The surface this nanobody covers, on a bacterial GIY-YIG domain-containing protein, takes in one face of a helix, a neighbouring strand and nearby loops. It mixes leucines with polar and charged side chains.

Target sequence: MCYVYVLQSEKDRGLYIGFTANLRRRLAEHQQGVSISTKSRRPWRLIYYEAYLEKLDAEGREKFLKSGAGRTFLKKQLRNHFELFPLTPRDLT

Starting nanobody: QVQLQESGGGLVQAGGSLRLSCAASGRGASYYPYGWFRQAPGKEREFVAAINGSGSYTKYVDSVKGRFTISRDNSKNTVYLEMNSLKPEDTAVYYCGASVVFFLGVTEVDGYDYWGQGTQVTVSS

In silico complex, binder last:
Amino acid sequence: MCYVYVLQSEKDRGLYIGFTANLRRRLAEHQQGVSISTKSRRPWRLIYYEAYLEKLDAEGREKFLKSGAGRTFLKKQLRNHFELFPLTPRDLT
Amino acid sequence: QVQLQESGGGLVQAGGSLRLSCAASGRGASYYPYGWFRQAPGKEREFVAAINGSGSYTKYVDSVKGRFTISRDNSKNTVYLEMNSLKPEDTAVYYCGASVVFFLGVTEVDGYDYWGQGTQVTVSS
């Protein structure tokens, strides 16, 4: 099982999109400051994930979610969440 | 690998106040969201209050709104529950929980990965 996941920073309200075979372990690493790319933006909240049997399908979905079309999808899908926890303007680009 | 210990419980008369503390230790403890739950004899553990990692979002069960305040001090890795205007129905063992990622909602017992041993609060009429 391969996971594509979306985190929202509680510090700057921006997103981080990642891919992992072990979702709970990877999310704990982000909160513990193991990952240099996410350490300075802690705390993090998981707001969305998808699970795929095939790694290539998960990798393709990660690429899509990182695109402008993927960000538009996330804004629509998670509209009620973003009403409470607004995105930063910079994650809209 | 987070350890939690509650303190500050006791016996108090109705209308009184108590402050519970939840001391947390372990890597990342200052970034985790926390919740307070309580369990009266013969009942299931129920949600009381929650606070997110930054402290910017709090949630309360309706029966305690305006009387209880959850807060945190990340320099001490401690979460607090200030309880005012206590009622006999607030009598319970109070537990603090920590969640690494909140896979479930903040009000769900199953959304919390680590638990303390609990502290007894008894409110006499």

Nothing here is measured in a lab: the structures are predicted, and each effect is judged from the modelled interface. Numbering runs sequentially along each chain and follows no antibody scheme.

At the start, the binder's CDR1 lies against target Gln31, Gln32, Arg42 and Pro43. CDR2 hydrogen-bonds to target Glu10 and touches Phe85. CDR3 covers target Leu23, Leu27, Ala28 and Leu46 and forms a salt bridge with Arg24. This nanobody is the first reference, the best design so far, on which new mutations are made.

Following R27P + G28L + Y32K, this binder is predicted to bind the target far less tightly. In the reference, binder Arg27 and Tyr32 both hydrogen-bond to target Gln32, Tyr32 also leans on target Gln31, and binder Gly28 grazes the pair. The variant cannot be placed reliably. Losing the aromatic ring while restricting the backbone may spoil the fit of CDR1. The reference stands.

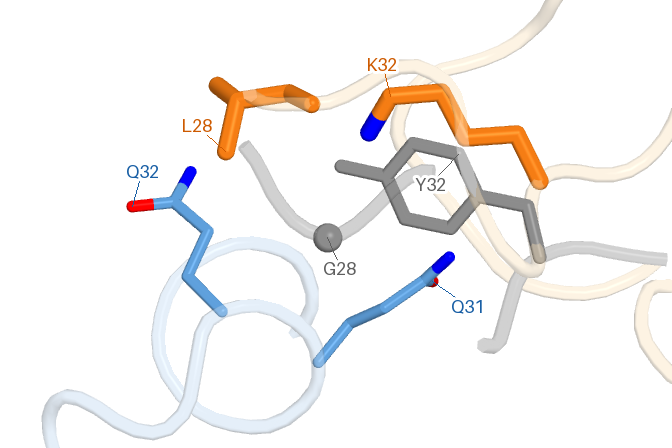
Y32K and G28L beside target Gln31 and Gln32, with old side chains in gray, new ones in orange and target residues in blue. Each close-up shows one of several predicted models, with close polar atoms joined by dashes; some don't hold up in repeat predictions, and the text doesn't count them.

The Y31N + F102W variant is predicted to be a stronger binder than the reference. In CDR1, Asn31 keeps the tyrosine's contacts with target Arg42 and Pro43 and adds hydrogen bonds to target Gln31. In CDR3, Trp102 rests against target Arg45, where phenylalanine had no lasting contact; a broad indole suits an arginine's flat face. Binder Val100 and Val101 also gain contacts with the helix, though binder Arg27 loses its hydrogen bond. Either mutation could be responsible, and both enter the new reference.

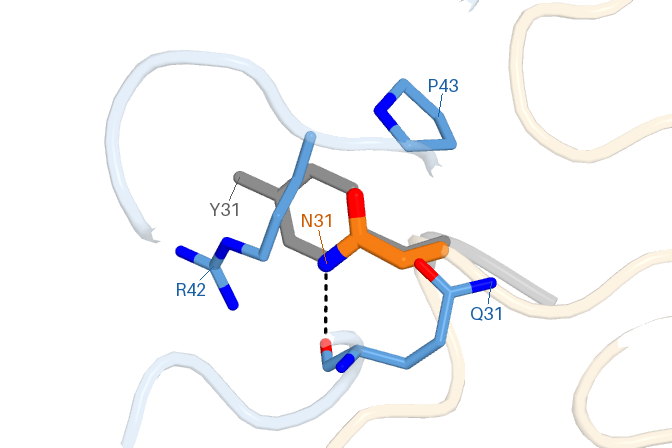
Y31N beside target Gln31, Arg42 and Pro43.

Versus the reference, N31Y + P33A is expected to bind worse. Binder Tyr31 keeps the backbone hydrogen bond to target Gln31 but lacks asparagine's side-chain bond, and Ala33 loses proline's light touch on that glutamine. In CDR3, Trp102 gains a backbone bond with target Leu46, while Phe103 leaves target Leu23, Arg24 and Tyr49. That lost packing may outweigh the gain. Neither mutation is kept.

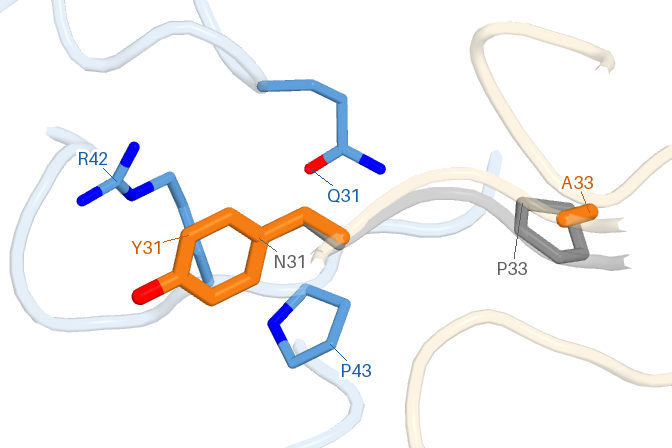
N31Y and P33A with target Gln31, Arg42 and Pro43.

Flagging R27G + G53P + F103I: modelled as far looser than the reference, and set aside. Beforehand, binder Arg27 touches target Gln32, the Gly53 backbone bonds to target Glu10, and Phe103 sits among target Leu23, Arg24, Leu46 and Tyr49. No dependable complex emerges afterwards. Proline has no backbone NH to offer a carboxylate, and isoleucine covers less surface than phenylalanine, so either could contribute.

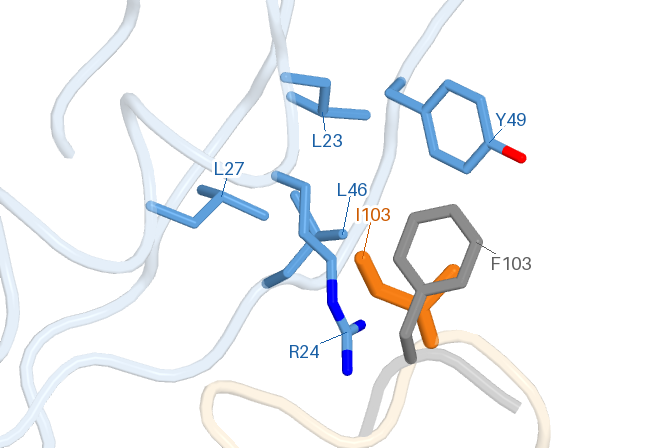
F103I among target Leu23, Arg24, Leu27, Leu46 and Tyr49.

Following G53W + W102D + D113F, the binder is expected to hold the target much less tightly. Its placement becomes uncertain. Tryptophan may crowd the spot where binder Gly53 bonds to target Glu10, and aspartate, despite its complementary charge, may be a poor substitute for the Trp102 ring on target Arg45. Binder Asp113, in CDR3, had only slight contact with target Arg24. The reference is unchanged.

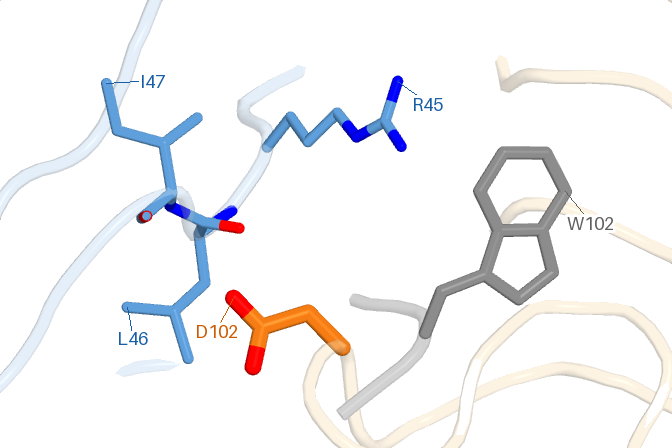
W102D laid onto the reference pose, near target Arg45, Leu46 and Ile47.

The R27Q + S54K variant is computed to be a far weaker binder than the reference. Binder Gln27 touches target Gln32 as arginine did. In CDR2, Lys54 keeps the backbone bond to target Glu10, but the serine hydroxyl's bond disappears, as does the one from binder Asn52. This suggests that Glu10 prefers short, well-placed donors to a long, flexible positive charge, although S54K is not tested alone. Both mutations are dropped.

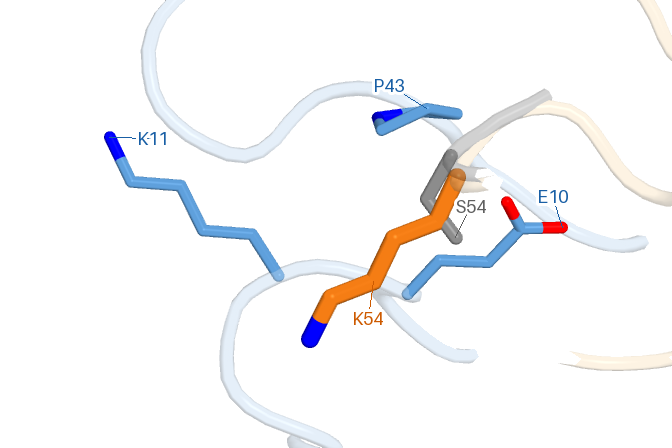
S54K beside target Glu10, Lys11 and Pro43.

Versus the reference, N31F + V100W is predicted to bind far worse. Binder Asn31 and Val100 both hydrogen-bond to target Gln31, and the valine fits against target Leu27 and Ala28. Phenylalanine cannot make asparagine's side-chain bond, and tryptophan may be too large to sit so close to the helix, but there is no trustworthy structure to check. The reference stays.

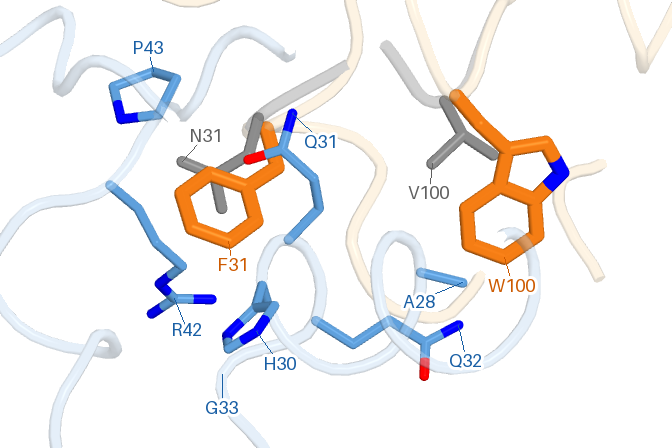
N31F and V100W laid onto the reference pose, near target Ala28, Gln31, Gln32, Arg42 and Pro43.

Flagging G28L + F103L: expected to be much looser than the reference, and not retained. The model finds no settled arrangement. Leucine keeps binder position 103 hydrophobic but may not fill the ring's place between target Leu23, Arg24, Leu46 and Tyr49. Binder Gly28 only skims target Gln31 and Gln32, yet its flexibility could matter to the shape of CDR1.

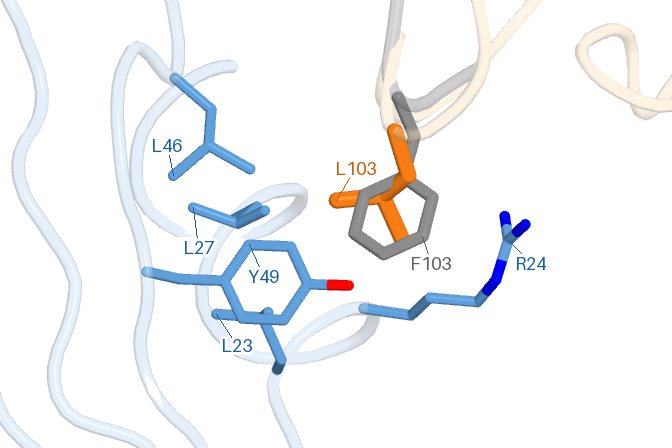
F103L among target Leu23, Arg24, Leu27, Leu46 and Tyr49.

Following G28S + Y57F + F103V, the binder is modelled as binding far less tightly, with no reliable position on the target. Binder Gly28 gains a small side chain, and Tyr57, which meets target Phe85, loses only its hydroxyl. Shrinking binder Phe103 to valine removes the most hydrophobic surface and is a plausible cause, though position 28 again changes alongside it. Nothing carries forward.

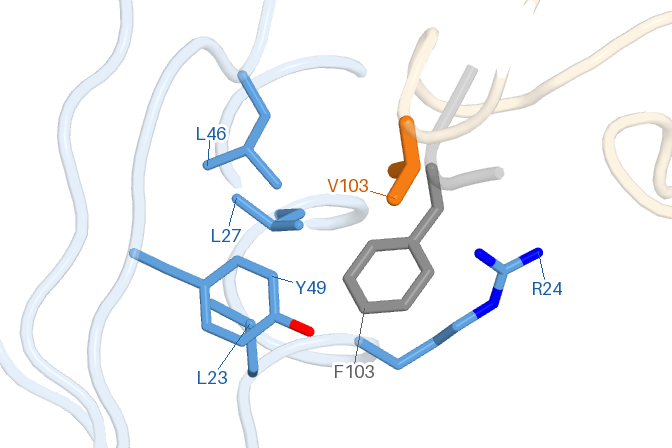
F103V with target Leu23, Arg24, Leu27, Leu46 and Tyr49.

The G28P + S54G + F103L variant is predicted to be a much weaker binder than the reference. It stiffens CDR1, removes the Ser54 hydroxyl that bonds to target Glu10, and takes the Phe103 ring off the target's leucine patch. The new contacts are uncertain, so these possible costs cannot be separated. The reference holds.

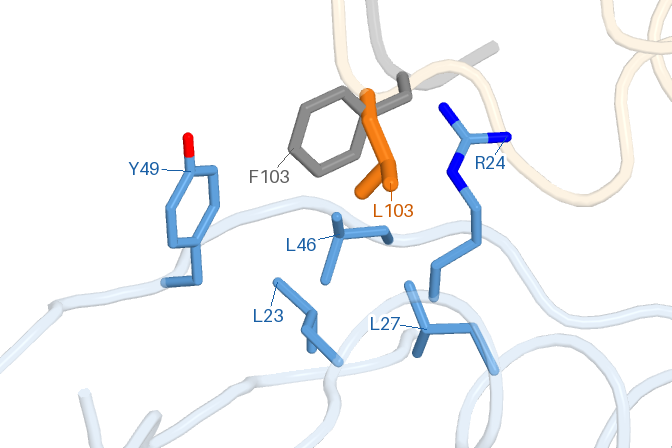
F103L in this design, near target Leu23, Arg24, Leu46 and Tyr49.

Versus the reference, N31Y + N52S + V101I is predicted to bind better. Binder Ile101 keeps valine's contacts with target Leu27 and Gln31 and meets Trp44 in place of Leu46. The smaller Ser52 still bonds to target Glu10. Binder Tyr31 gives up the side-chain bond to target Gln31 but retains the backbone bond and its place against Arg42 and Pro43, while binder Val100 slips off target Leu27.

Isoleucine's extra carbon may fill the hydrophobic surface better, though no design isolates it. N31Y has now appeared in both a loss and a gain, so its partners seem to matter. All three mutations join the reference.

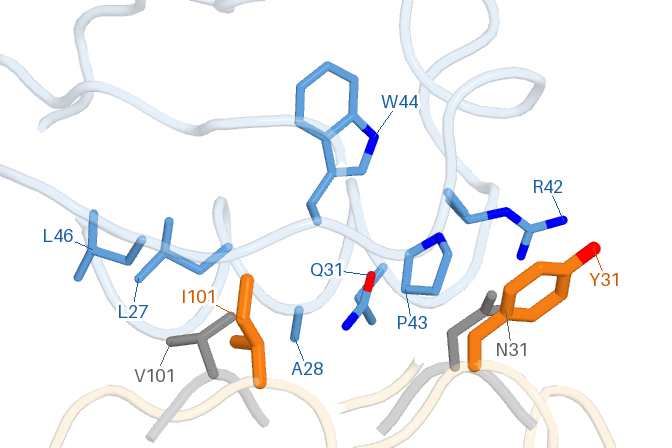
V101I and N31Y with target Leu27, Gln31, Arg42, Pro43, Trp44 and Leu46.

Flagging R27H + S52P + I101T: computed to be far looser than the reference, and discarded. No convincing placement is found. Proline removes the Ser52 hydroxyl that bonds to target Glu10, and threonine puts a polar group where binder Ile101 meets target Leu27, Gln31 and Trp44. Both seem likelier costs than replacing binder Arg27, which here only brushes target Gln32.

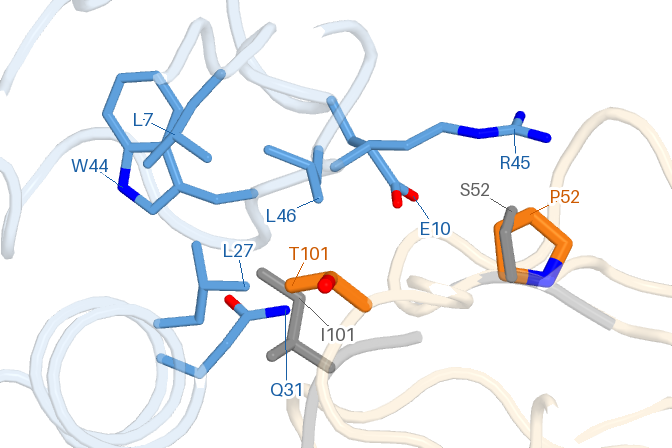
I101T and S52P near target Glu10, Leu27, Gln31, Trp44 and Leu46.

Following G53A + Y57F + I101A, the binder is expected to bind much less tightly. Binder Ala53 touches target Pro43 but loses glycine's backbone bond to Glu10. Binder Phe57 stays on target Phe85 without reaching Arg45. Binder Ala101 keeps target Leu27 but lets go of Gln31 and Trp44. Binder Val100 regains target Leu27, apparently too little to offset losses in both loops. The reference remains.

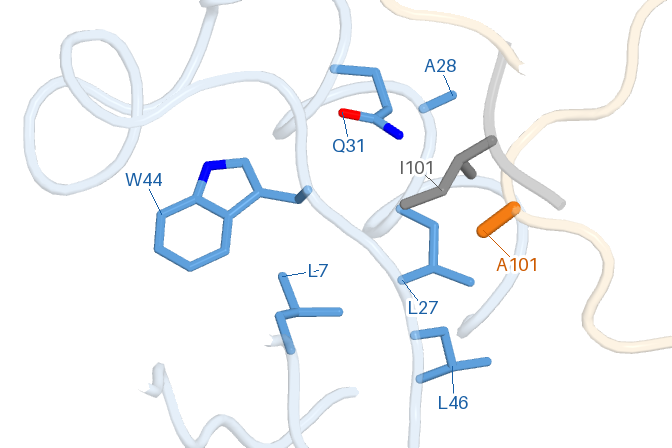
I101A among target Leu7, Leu27, Ala28, Gln31, Trp44 and Leu46.

The Y31F + G53V + Y57R variant is modelled as a far weaker binder than the reference, with its position unresolved. Binder Tyr31, against target Arg42 and Pro43, loses just a hydroxyl. A branched valine at binder position 53 may obstruct the backbone's approach to target Glu10, and Arg57 may be repelled by target Arg45, which the tyrosine touched along with Phe85. The design is not kept.

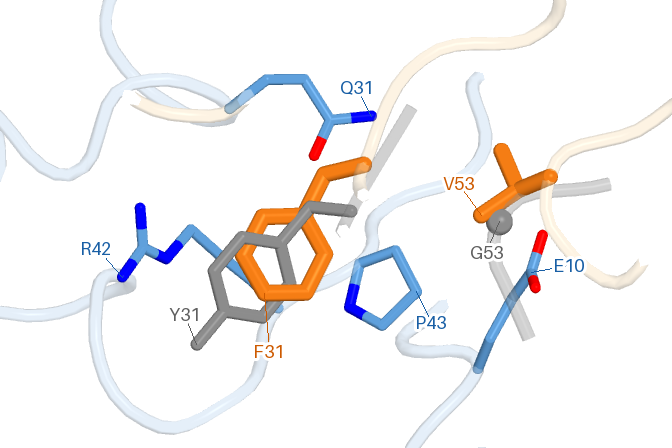
Y31F and G53V with target Glu10, Gln31, Arg42 and Pro43.

Versus the reference, P33A + Y57I + E108R is computed to bind better. Binder Ile57 meets target Arg45 and Phe85 as tyrosine did, so a ring appears unnecessary there. Binder Ala33 loses a marginal contact with target Gln31, and CDR3 position 108 makes no persistent contact as either glutamate or arginine. The contacts do not explain the gain, and P33A was earlier part of a loss. This design becomes the reference.

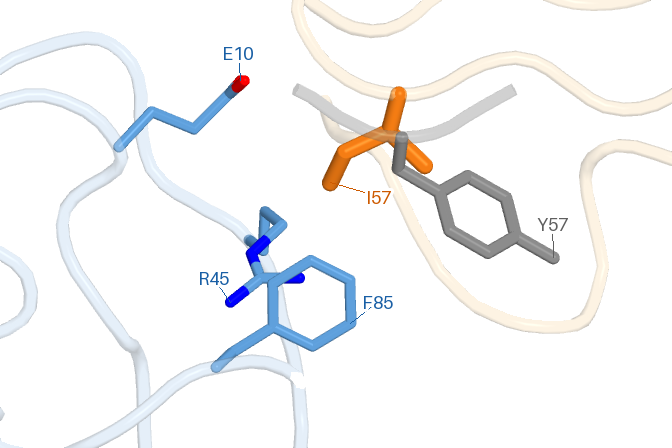
Y57I beside target Glu10, Arg45 and Phe85.

Flagging Y31G + Y32D: predicted to be much looser than the reference, and left behind. CDR1 loses two rings, Tyr31 against target Arg42 and Pro43, and Tyr32, which lies on target Gln31 and bonds to Gln32. Glycine and aspartate probably cannot cover that surface, although the resulting complex is too uncertain to inspect.

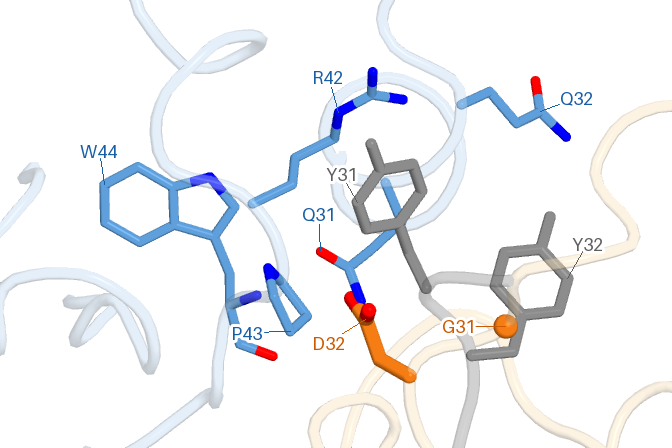
Y32D and Y31G laid onto the reference pose, near target Gln31, Gln32, Arg42, Pro43 and Trp44.

Following R27Y + Y31W + W102T, the binder is predicted to bind far less tightly, again without a dependable structure. Binder Trp102 lies on target Arg45 and pairs backbones with Leu46; threonine could in principle keep that bond but offers much less surface. The rings introduced at binder positions 27 and 31 may also fit poorly by target Gln32, Arg42 and Pro43. The reference stands.

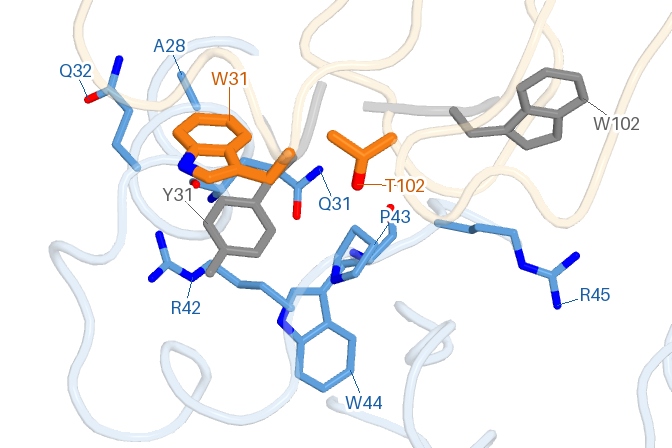
Y31W and W102T laid onto the reference pose, near target Gln31, Arg42, Pro43, Trp44 and Arg45.

The best design overall carries P33A + N52S + Y57I + V101I + F102W + E108R, with position 31 back at its original tyrosine. Its interface is modelled with confidence, and it is predicted to bind far better than the start.

Final nanobody: QVQLQESGGGLVQAGGSLRLSCAASGRGASYYAYGWFRQAPGKEREFVAAISGSGSITKYVDSVKGRFTISRDNSKNTVYLEMNSLKPEDTAVYYCGASVIWFLGVTRVDGYDYWGQGTQVTVSS

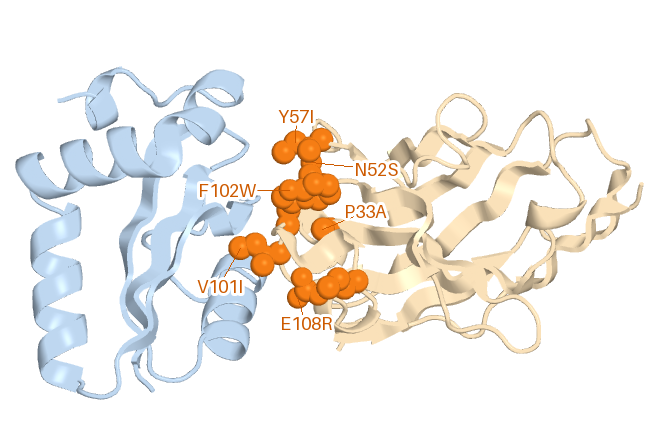
The whole final complex, with the target in pale blue, the binder in pale orange and side chains that differ from the start as orange spheres.

Since every design changes several residues, the preferences at single positions are inferences. The predictions favor a hydrophobic CDR3 spanning the target's helix and strand. A compact Val100 sits on target Leu27 and Ala28, and Ile101 reaches from target Leu27 and Gln31 to Trp44, Arg45 and Leu46. Large aromatics follow, Trp102 on target Arg45 and Phe103 on target Arg24 and Leu46, while binder Asp113 supplies a salt bridge to Arg24.

In CDR2, they favor small residues that surround target Glu10 with hydrogen bonds, namely Ser52, Gly53, Ser54 and Ser56, followed by a hydrophobic Ile57 against target Arg45 and Phe85. In CDR1, they favor tyrosine or asparagine at position 31 and Tyr32 against the target's paired glutamines.

The changes to avoid, on these predictions, are replacing binder Gly28 or Gly53, putting proline or lysine among the residues that bond to target Glu10, enlarging binder Val100, and shrinking the side chains at binder positions 101 to 103 or making them polar.